Mutating a minibinder against an oyster leishmanolysin-like peptidase

An exposed strand edge poses a mixed chemical problem. Its backbone offers hydrogen bonds, while the neighboring side chains, here a patchwork of acidic, basic and hydrophobic groups, each call for a different partner. Such was the site facing a 64-residue minibinder on the leishmanolysin-like peptidase of Crassostrea gigas. All structures and changes in binding described here were computed, and none was measured.

Target sequence, possibly a single domain of the protein: MIRLCQNKLLHGYKFPVYTTEVCPRNQEEWDERSLALNCTESNAFICLPNENLTELLEFCYTESRIRIQEGICLFLYKRYSLVDSYDCRGFTYGCPTASHFSDEIFKYPSCVSLGNRCFLSEPFCNR

Starting binder: QFSPEERRRIAEEVRERLGREQGHLPSRYFVFEGIRYIFQSLEQLLKIGEDEEIYDFLYRKYVQ

Modelled complex:
């Protein structure tokens, strides 16, 4: 039951990182979460998977906007507390076809839709 | 004023120099004017470098 689960603060990152069941799906939800976490322009809100693709994470990153190229999705690497990228050109659908910014991730739901340790849009993904 | 071939060679140099410190990562990145640019392929870097200010920054920082 989603409303019975609180967003959990994880340990081992260089800044506060919380698990979430779902990333924001539109601008309004994105802004609500950013405000809830008290993110700023220089520590901008972002929501994306962990490196193992087992959880979605929300946090105020240590930077403002990230410029994301076509053909990639983002994830947070725990070891370095660093946002890094996943080649999504194998997705059956939803891989970004244009460059965009990290505060536009809600426009690309396939980059935040996970199955069993995989992106749902991958043909091999076990749902 | 660089030819497409010269721009590709410069992009290869930039990617190689980033890889010296970032080779353990799947992607490469740099920060320009407070924005982090994440890319994986040379073609993506070439597209980023179509902005002359970014291109000049990369050339000066990593090639010269």
């Amino acid at each position: 039951m989603i409303r019975l689960c609180q967003n959990k603060l994880l340990h081992g990152y260089k800044f506060p990182v919380y698990t979430t069941e779902v990333c924001p799906r539109n601008q309004e939800e994105w802004d609500e979460r950013s405000l809830a976490l008290n993110c700023t322009e220089s520590n901008a809100f972002i929501c994306l998977p962990n490196e193992n693709l087992t959880e979605l994470l929300e946090f105020c990153y240590t930077e403002s906007r990230i410029r994301i190229q076509e053909g990639i999705c983002l994830f947070l690497y725990k070891r370095y507390s660093l946002v890094d990228s996943y080649d999504c050109r194998g997705f059956t659908y939803g891989c970004p076809t244009a460059s965009h910014f990290s505060d536009e991730i809600f426009k690309y739901p396939s980059c935040v839709s996970l199955g069993n340790r995989c992106f749902l849009s991958e043909p091999f993904c076990n749902r | 004023q660089f030819s497409p071939e010269e721009r590709r060679r410069i992009a290869e140099e930039v990617r190689e120099r980033l890889g010296r410190e970032q080779g353990h990562l799947p992607s490469r990145y740099f920060v320009f004017e407070g924005i982090r640019y994440i890319f994986q392929s040379l073609e993506q870097l070439l597209k980023i470098g179509e902005d002359e200010e970014i291109y000049d920054f990369l050339y000066r920082k990593y090639v010269q």

In the starting model, the binder's second strand paired with the target backbone at R65 and R67. The binder loop from H24 to S27 lay against target Y77, Y80, L82, D84 and S85, and the binder's second helix met target Q69 and E70. This design was the first baseline, and each mutant was built on, and compared with, the best design so far.

Carrying H24T, the binder was predicted to hold the target more weakly than the baseline did. The loop histidine had rested against target Y80, which threonine only grazed, and binder Q40 also lost its contact with target I72. A small branched side chain is probably a poor substitute for a flat ring beside a tyrosine.

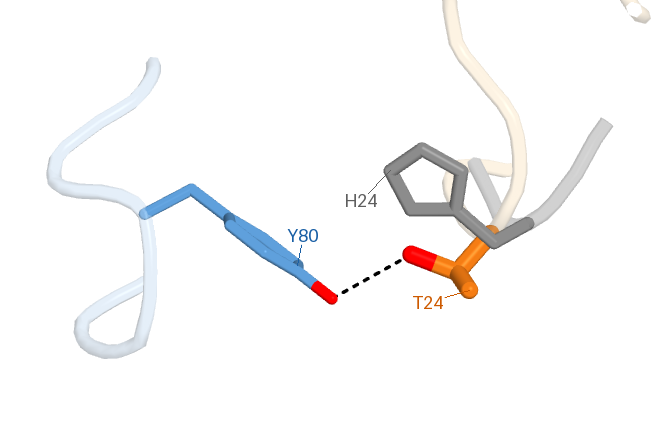
H24T beside target Y80, with the old side chain in gray, the new one in orange and the target in blue. Dashes in these pictures mark polar contacts in a single prediction; a bond that most other predictions lack is treated as absent in the text.

I35Y made for a much worse binder in the prediction. The isoleucine, on the second strand, had leaned on target F101, and with tyrosine there the complex could not be modelled reliably. The larger ring may have crowded the strand pairing.

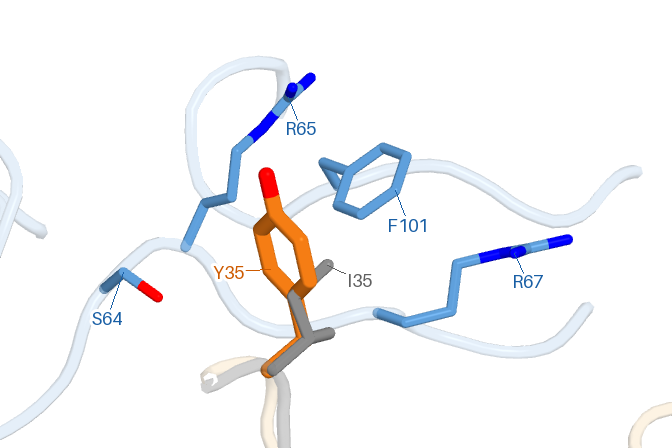
I35Y with target S64, R65, R67 and F101.

Modelled binding of the Y37E mutant was severely impaired. On the same strand, the tyrosine had lain against target R67, whereas the mutant found no convincing placement. Although glutamate could in principle pair with arginine, the broad aromatic face seems to have been worth more than an opposite charge.

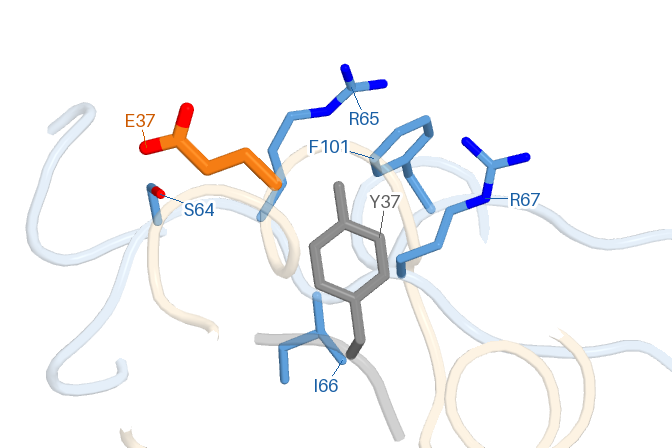
Y37E, overlaid on the baseline pose, with target S64, R65, I66, R67 and F101.

The S27Y mutant's predicted affinity fell sharply. The loop serine had hydrogen-bonded to target D84 and S85, with backbone groups on both sides taking part. No dependable binding mode emerged with tyrosine, whose hydroxyl presumably sat too far out to join so compact a network.

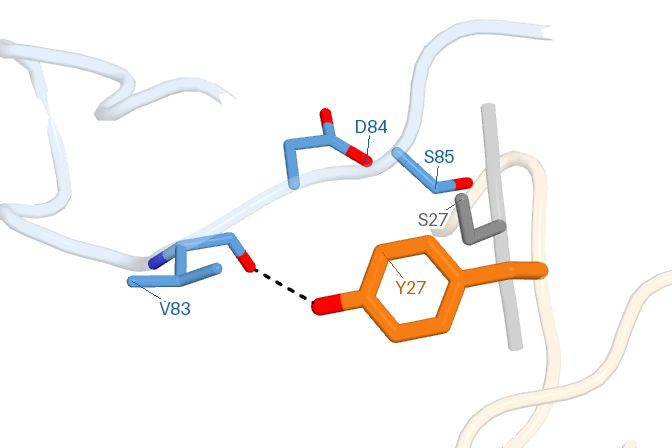
S27Y near target V83, D84 and S85.

For H24R, computed binding was down. Arginine gave up the loop's contact with target Y80 and settled on nothing else. Taken with the threonine result, this suggested that the compact imidazole suited that tyrosine better than either a short side chain or a long, flexible cation.

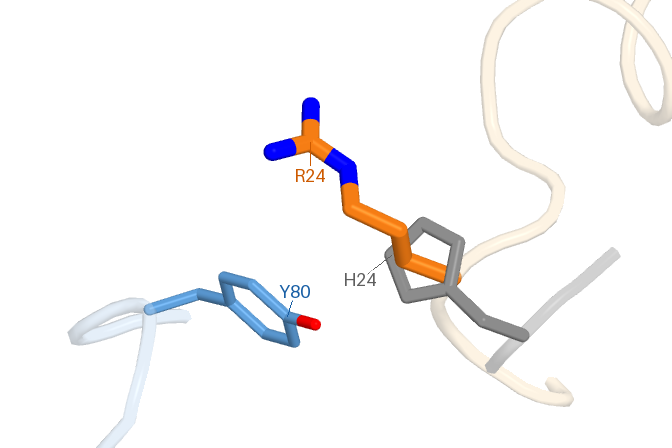
H24R and target Y80.

With Q40T, the modelled interaction was far weaker than the baseline's. Just past the binder's second strand, the glutamine had touched target I72 and D87 while hydrogen-bonding to the backbone and side chain of target S85. The mutant could not be placed with confidence, and threonine was probably too short to reach those partners.

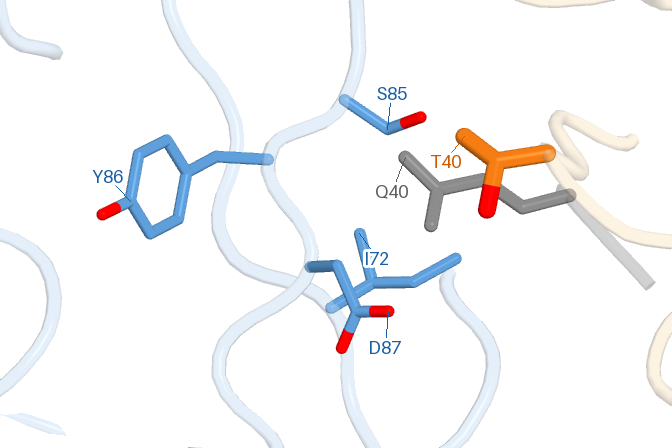
Q40T with target I72, S85, Y86 and D87.

I48L was predicted to make a worse binder. Both isomers sat against target Q69 from the second helix, and binder Q44 even picked up a contact with target I72. The contacts did not explain the loss.

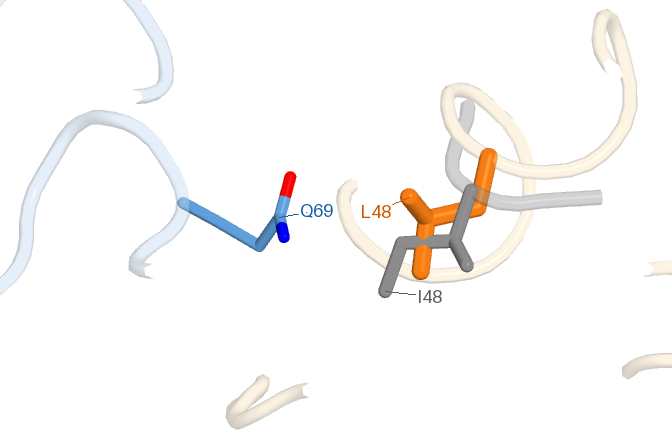
I48L next to target Q69.

Binding of the Q40E mutant was predicted to be badly impaired. Glutamate has the reach that let glutamine bond to target S85, yet it gave no trustworthy complex. It cannot donate a side-chain hydrogen bond, and it would bring negative charge close to target D87, either of which could account for the result.

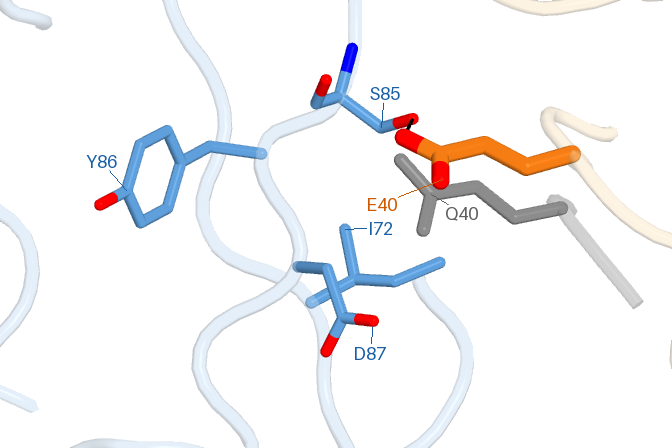
Q40E among target I72, S85, Y86 and D87.

The G34A mutant's computed affinity dropped steeply. In the loop leading into the second strand, the glycine backbone had hydrogen-bonded to target S64, and with alanine the binder's position became uncertain. Glycine allows backbone angles that strain other residues, and this loop may have depended on that freedom.

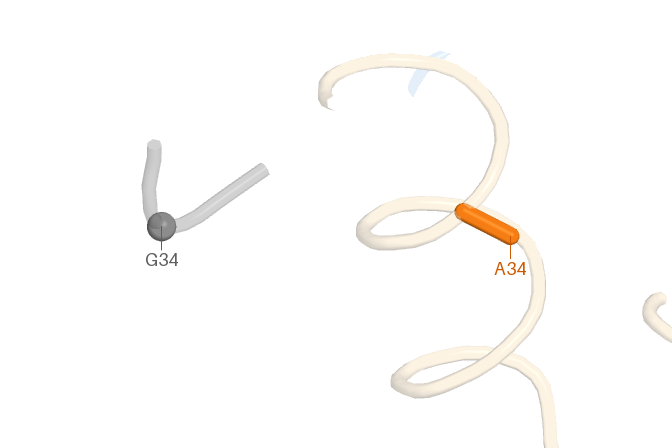
G34A overlaid on the baseline pose, with no target residue near enough to draw.

For I38S, predicted binding was down by a wide margin. From the paired strand, the isoleucine had nestled against target I66, L74 and S85 while its backbone bonded to target R67. The serine mutant had no well-defined docking, plausibly because a small polar group left that largely hydrophobic patch unfilled.

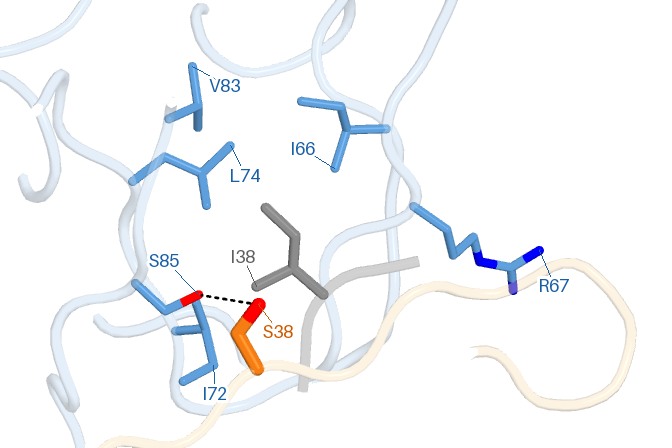
I38S with target I66, R67, I72, L74, V83 and S85.

Carrying L25M, the binder formed a weaker modelled interaction than the baseline. The loop leucine had covered target Y77, Y80 and L82, and methionine traded target Y80 for D84. Binder I38 gained a contact with target I68, but binder S27 lost a hydrogen bond to target S85. Leucine's branched shape may have seated the loop more precisely.

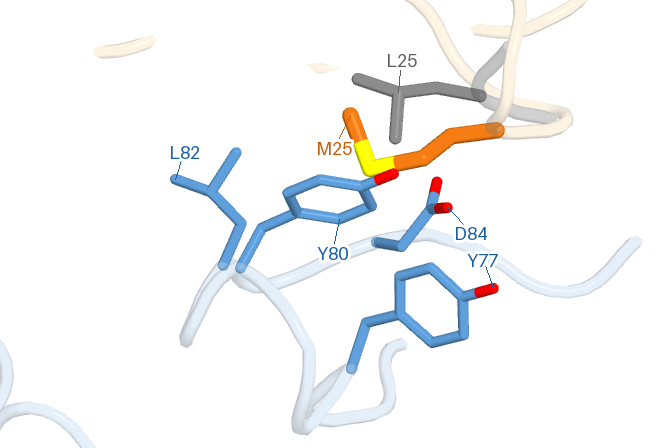
L25M against target Y77, Y80, L82 and D84.

Q44H made for a better binder in the prediction and entered the baseline. On the second helix, histidine did what glutamine had done, lying against target Q69 and hydrogen-bonding to the backbone of target E70. The unchanged contacts left the gain unexplained, though a stiffer side chain might make them at a lower entropic cost.

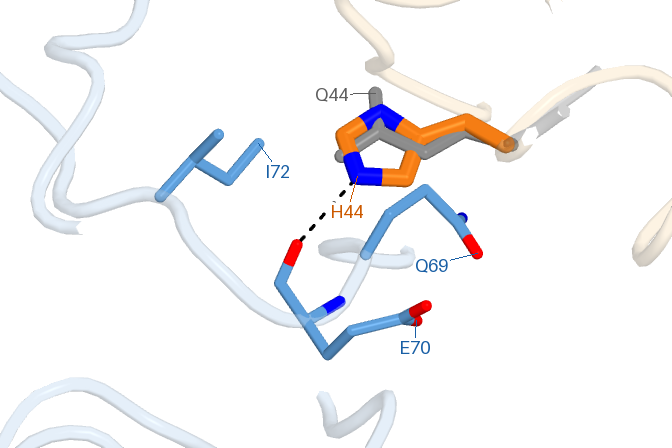
Q44H with target Q69, E70 and I72.

The S27T mutant, built on Q44H, was impaired in predicted binding. Threonine kept a hydrogen bond to target S85 but lost the bond to that residue's backbone, and it merely pressed against target D84 where serine had hydrogen-bonded. Binder Q40 also let go of the target S85 backbone, although binder H44 gained a contact with target I72. Apparently even an extra methyl group disturbed this network.

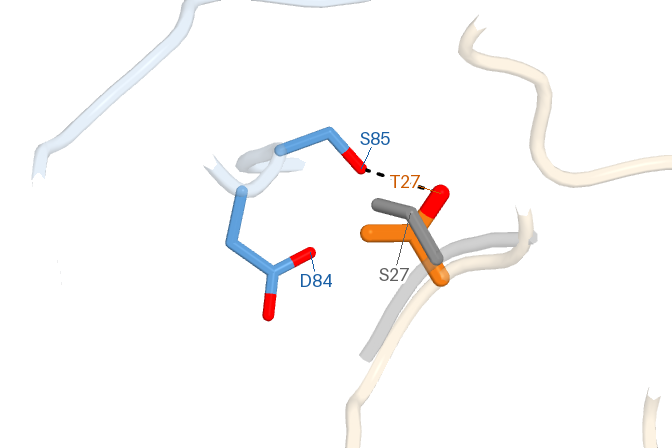
S27T beside target D84 and S85.

The F39L mutant's expected affinity decreased greatly. This second-strand phenylalanine had only brushed target Q69, yet the leucine version yielded no reliable complex. So slight a contact could hardly explain the loss, and the ring may instead have supported the binder's own fold.

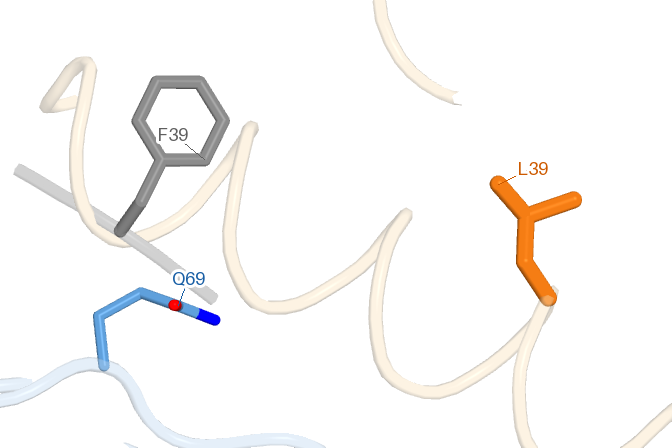
F39L, overlaid on the baseline pose, near target Q69.

For G49A, computed binding was up, and the mutation joined Q44H in the baseline. Neither residue made lasting contact with the target, so the interface offered no explanation. The position lies in the binder's second helix, which alanine, a much better helix former than glycine, may have steadied.

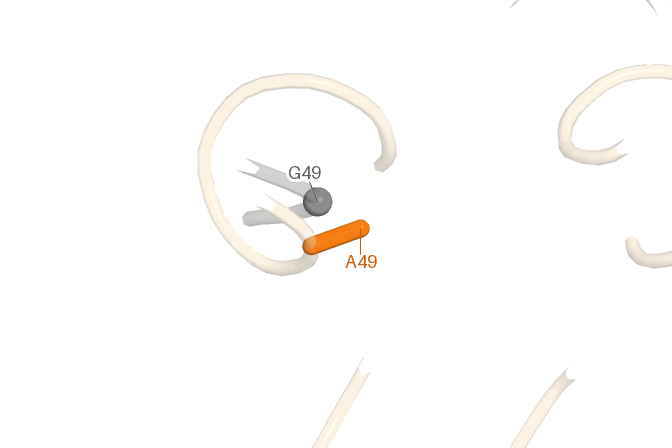
G49A, with no target residue close enough to show.

With Q40I, the predicted interaction was much weaker than that of the Q44H+G49A baseline. Isoleucine touched target I72, S85 and D87 but made none of glutamine's hydrogen bonds. Binder H44 gained a contact with target I72, while binder L25 came away from target Y77 and Y80 and binder S27 lost its bond to the target S85 backbone. Together with threonine and glutamate, this pointed to a need for both the length and the neutral amide of glutamine.

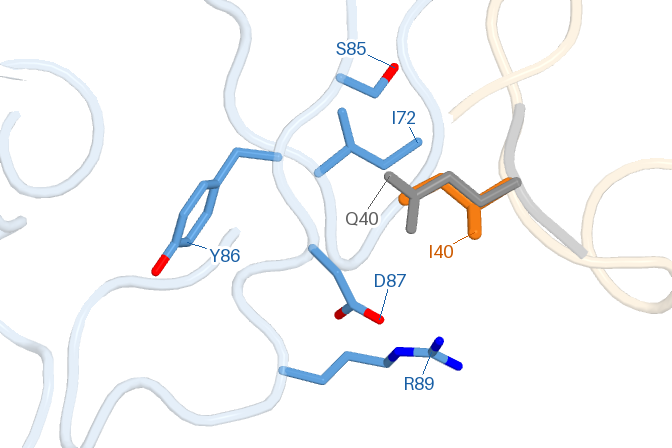
Q40I with target I72, S85, Y86, D87 and R89.

V31N was predicted to make a better binder and was carried forward. On the first strand, valine had had no consistent target partner, whereas asparagine hydrogen-bonded to target E63. Binder Y29 also came to rest on target L82, and binder I38 exchanged a contact with target D84 for one with V83. Offering a donor to the carboxylate was the likeliest source of the gain.

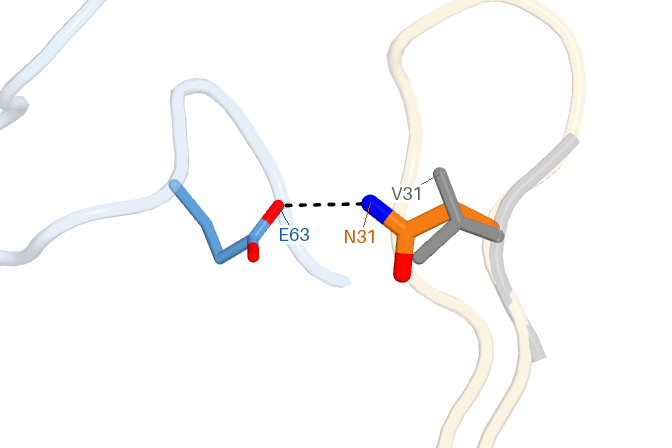
V31N and target E63.

Modelled binding of the N31L mutant was impaired relative to that new baseline. Leucine lost the hydrogen bond and scarcely reached target E63, while binder Y29 and R36 lost their packing against target L82 and I66, respectively. Leucine is close to asparagine in shape, so the comparison argued that the polar amide was what mattered.

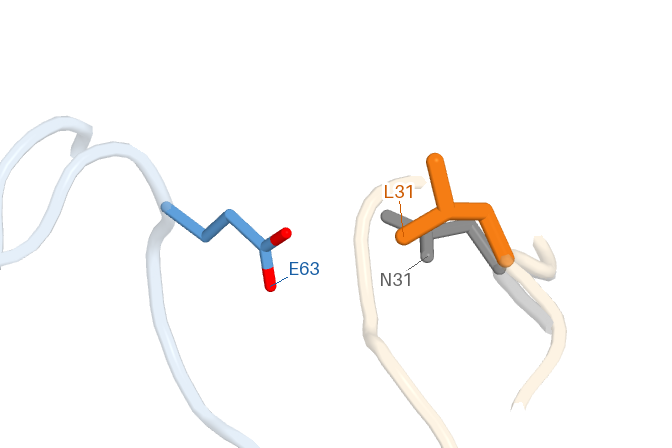
N31L beside target E63.

The best design overall was Q44H+G49A+V31N, which had a confidently modelled interface and was predicted to bind far better than the starting binder.

Final binder: QFSPEERRRIAEEVRERLGREQGHLPSRYFNFEGIRYIFQSLEHLLKIAEDEEIYDFLYRKYVQ

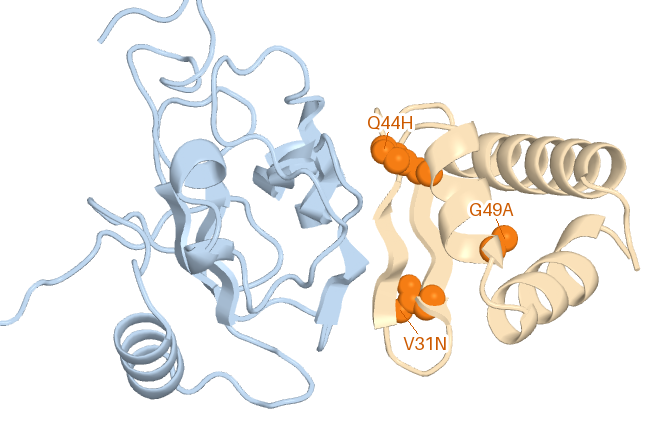
The whole final complex, with the target in pale blue, the binder in pale orange and the side chains changed from the start as orange spheres.

For this target, the predictions favored a binder strand paired with the backbone of target R65 and R67. Entered through binder G34, that strand set I35 against target F101, the aromatic Y37 against target R67 and the hydrophobic I38 against target I66 and V83. Around target D84 and S85, they favored precise hydrogen bonding from a small serine at binder position 27 and a glutamine at 40, with binder H24 and L25 covering the target's nearby tyrosines. Binder R36 and K47 formed salt bridges to target E63 and E70, respectively, though neither was tested by mutation.

The predicted gains came at the margins of that core, from a hydrogen-bond donor at binder position 31, a histidine at 44 and a helix-friendly alanine at 49. The predictions argued against extra bulk at binder positions 27, 34 and 35, against giving up the rings at 24, 37 and 39, against a small polar residue at 38 or a hydrophobic one at 31, and against a shorter, acidic or nonpolar replacement at 40. Even conservative hydrophobic swaps at 25 and 48 were expected to cost affinity.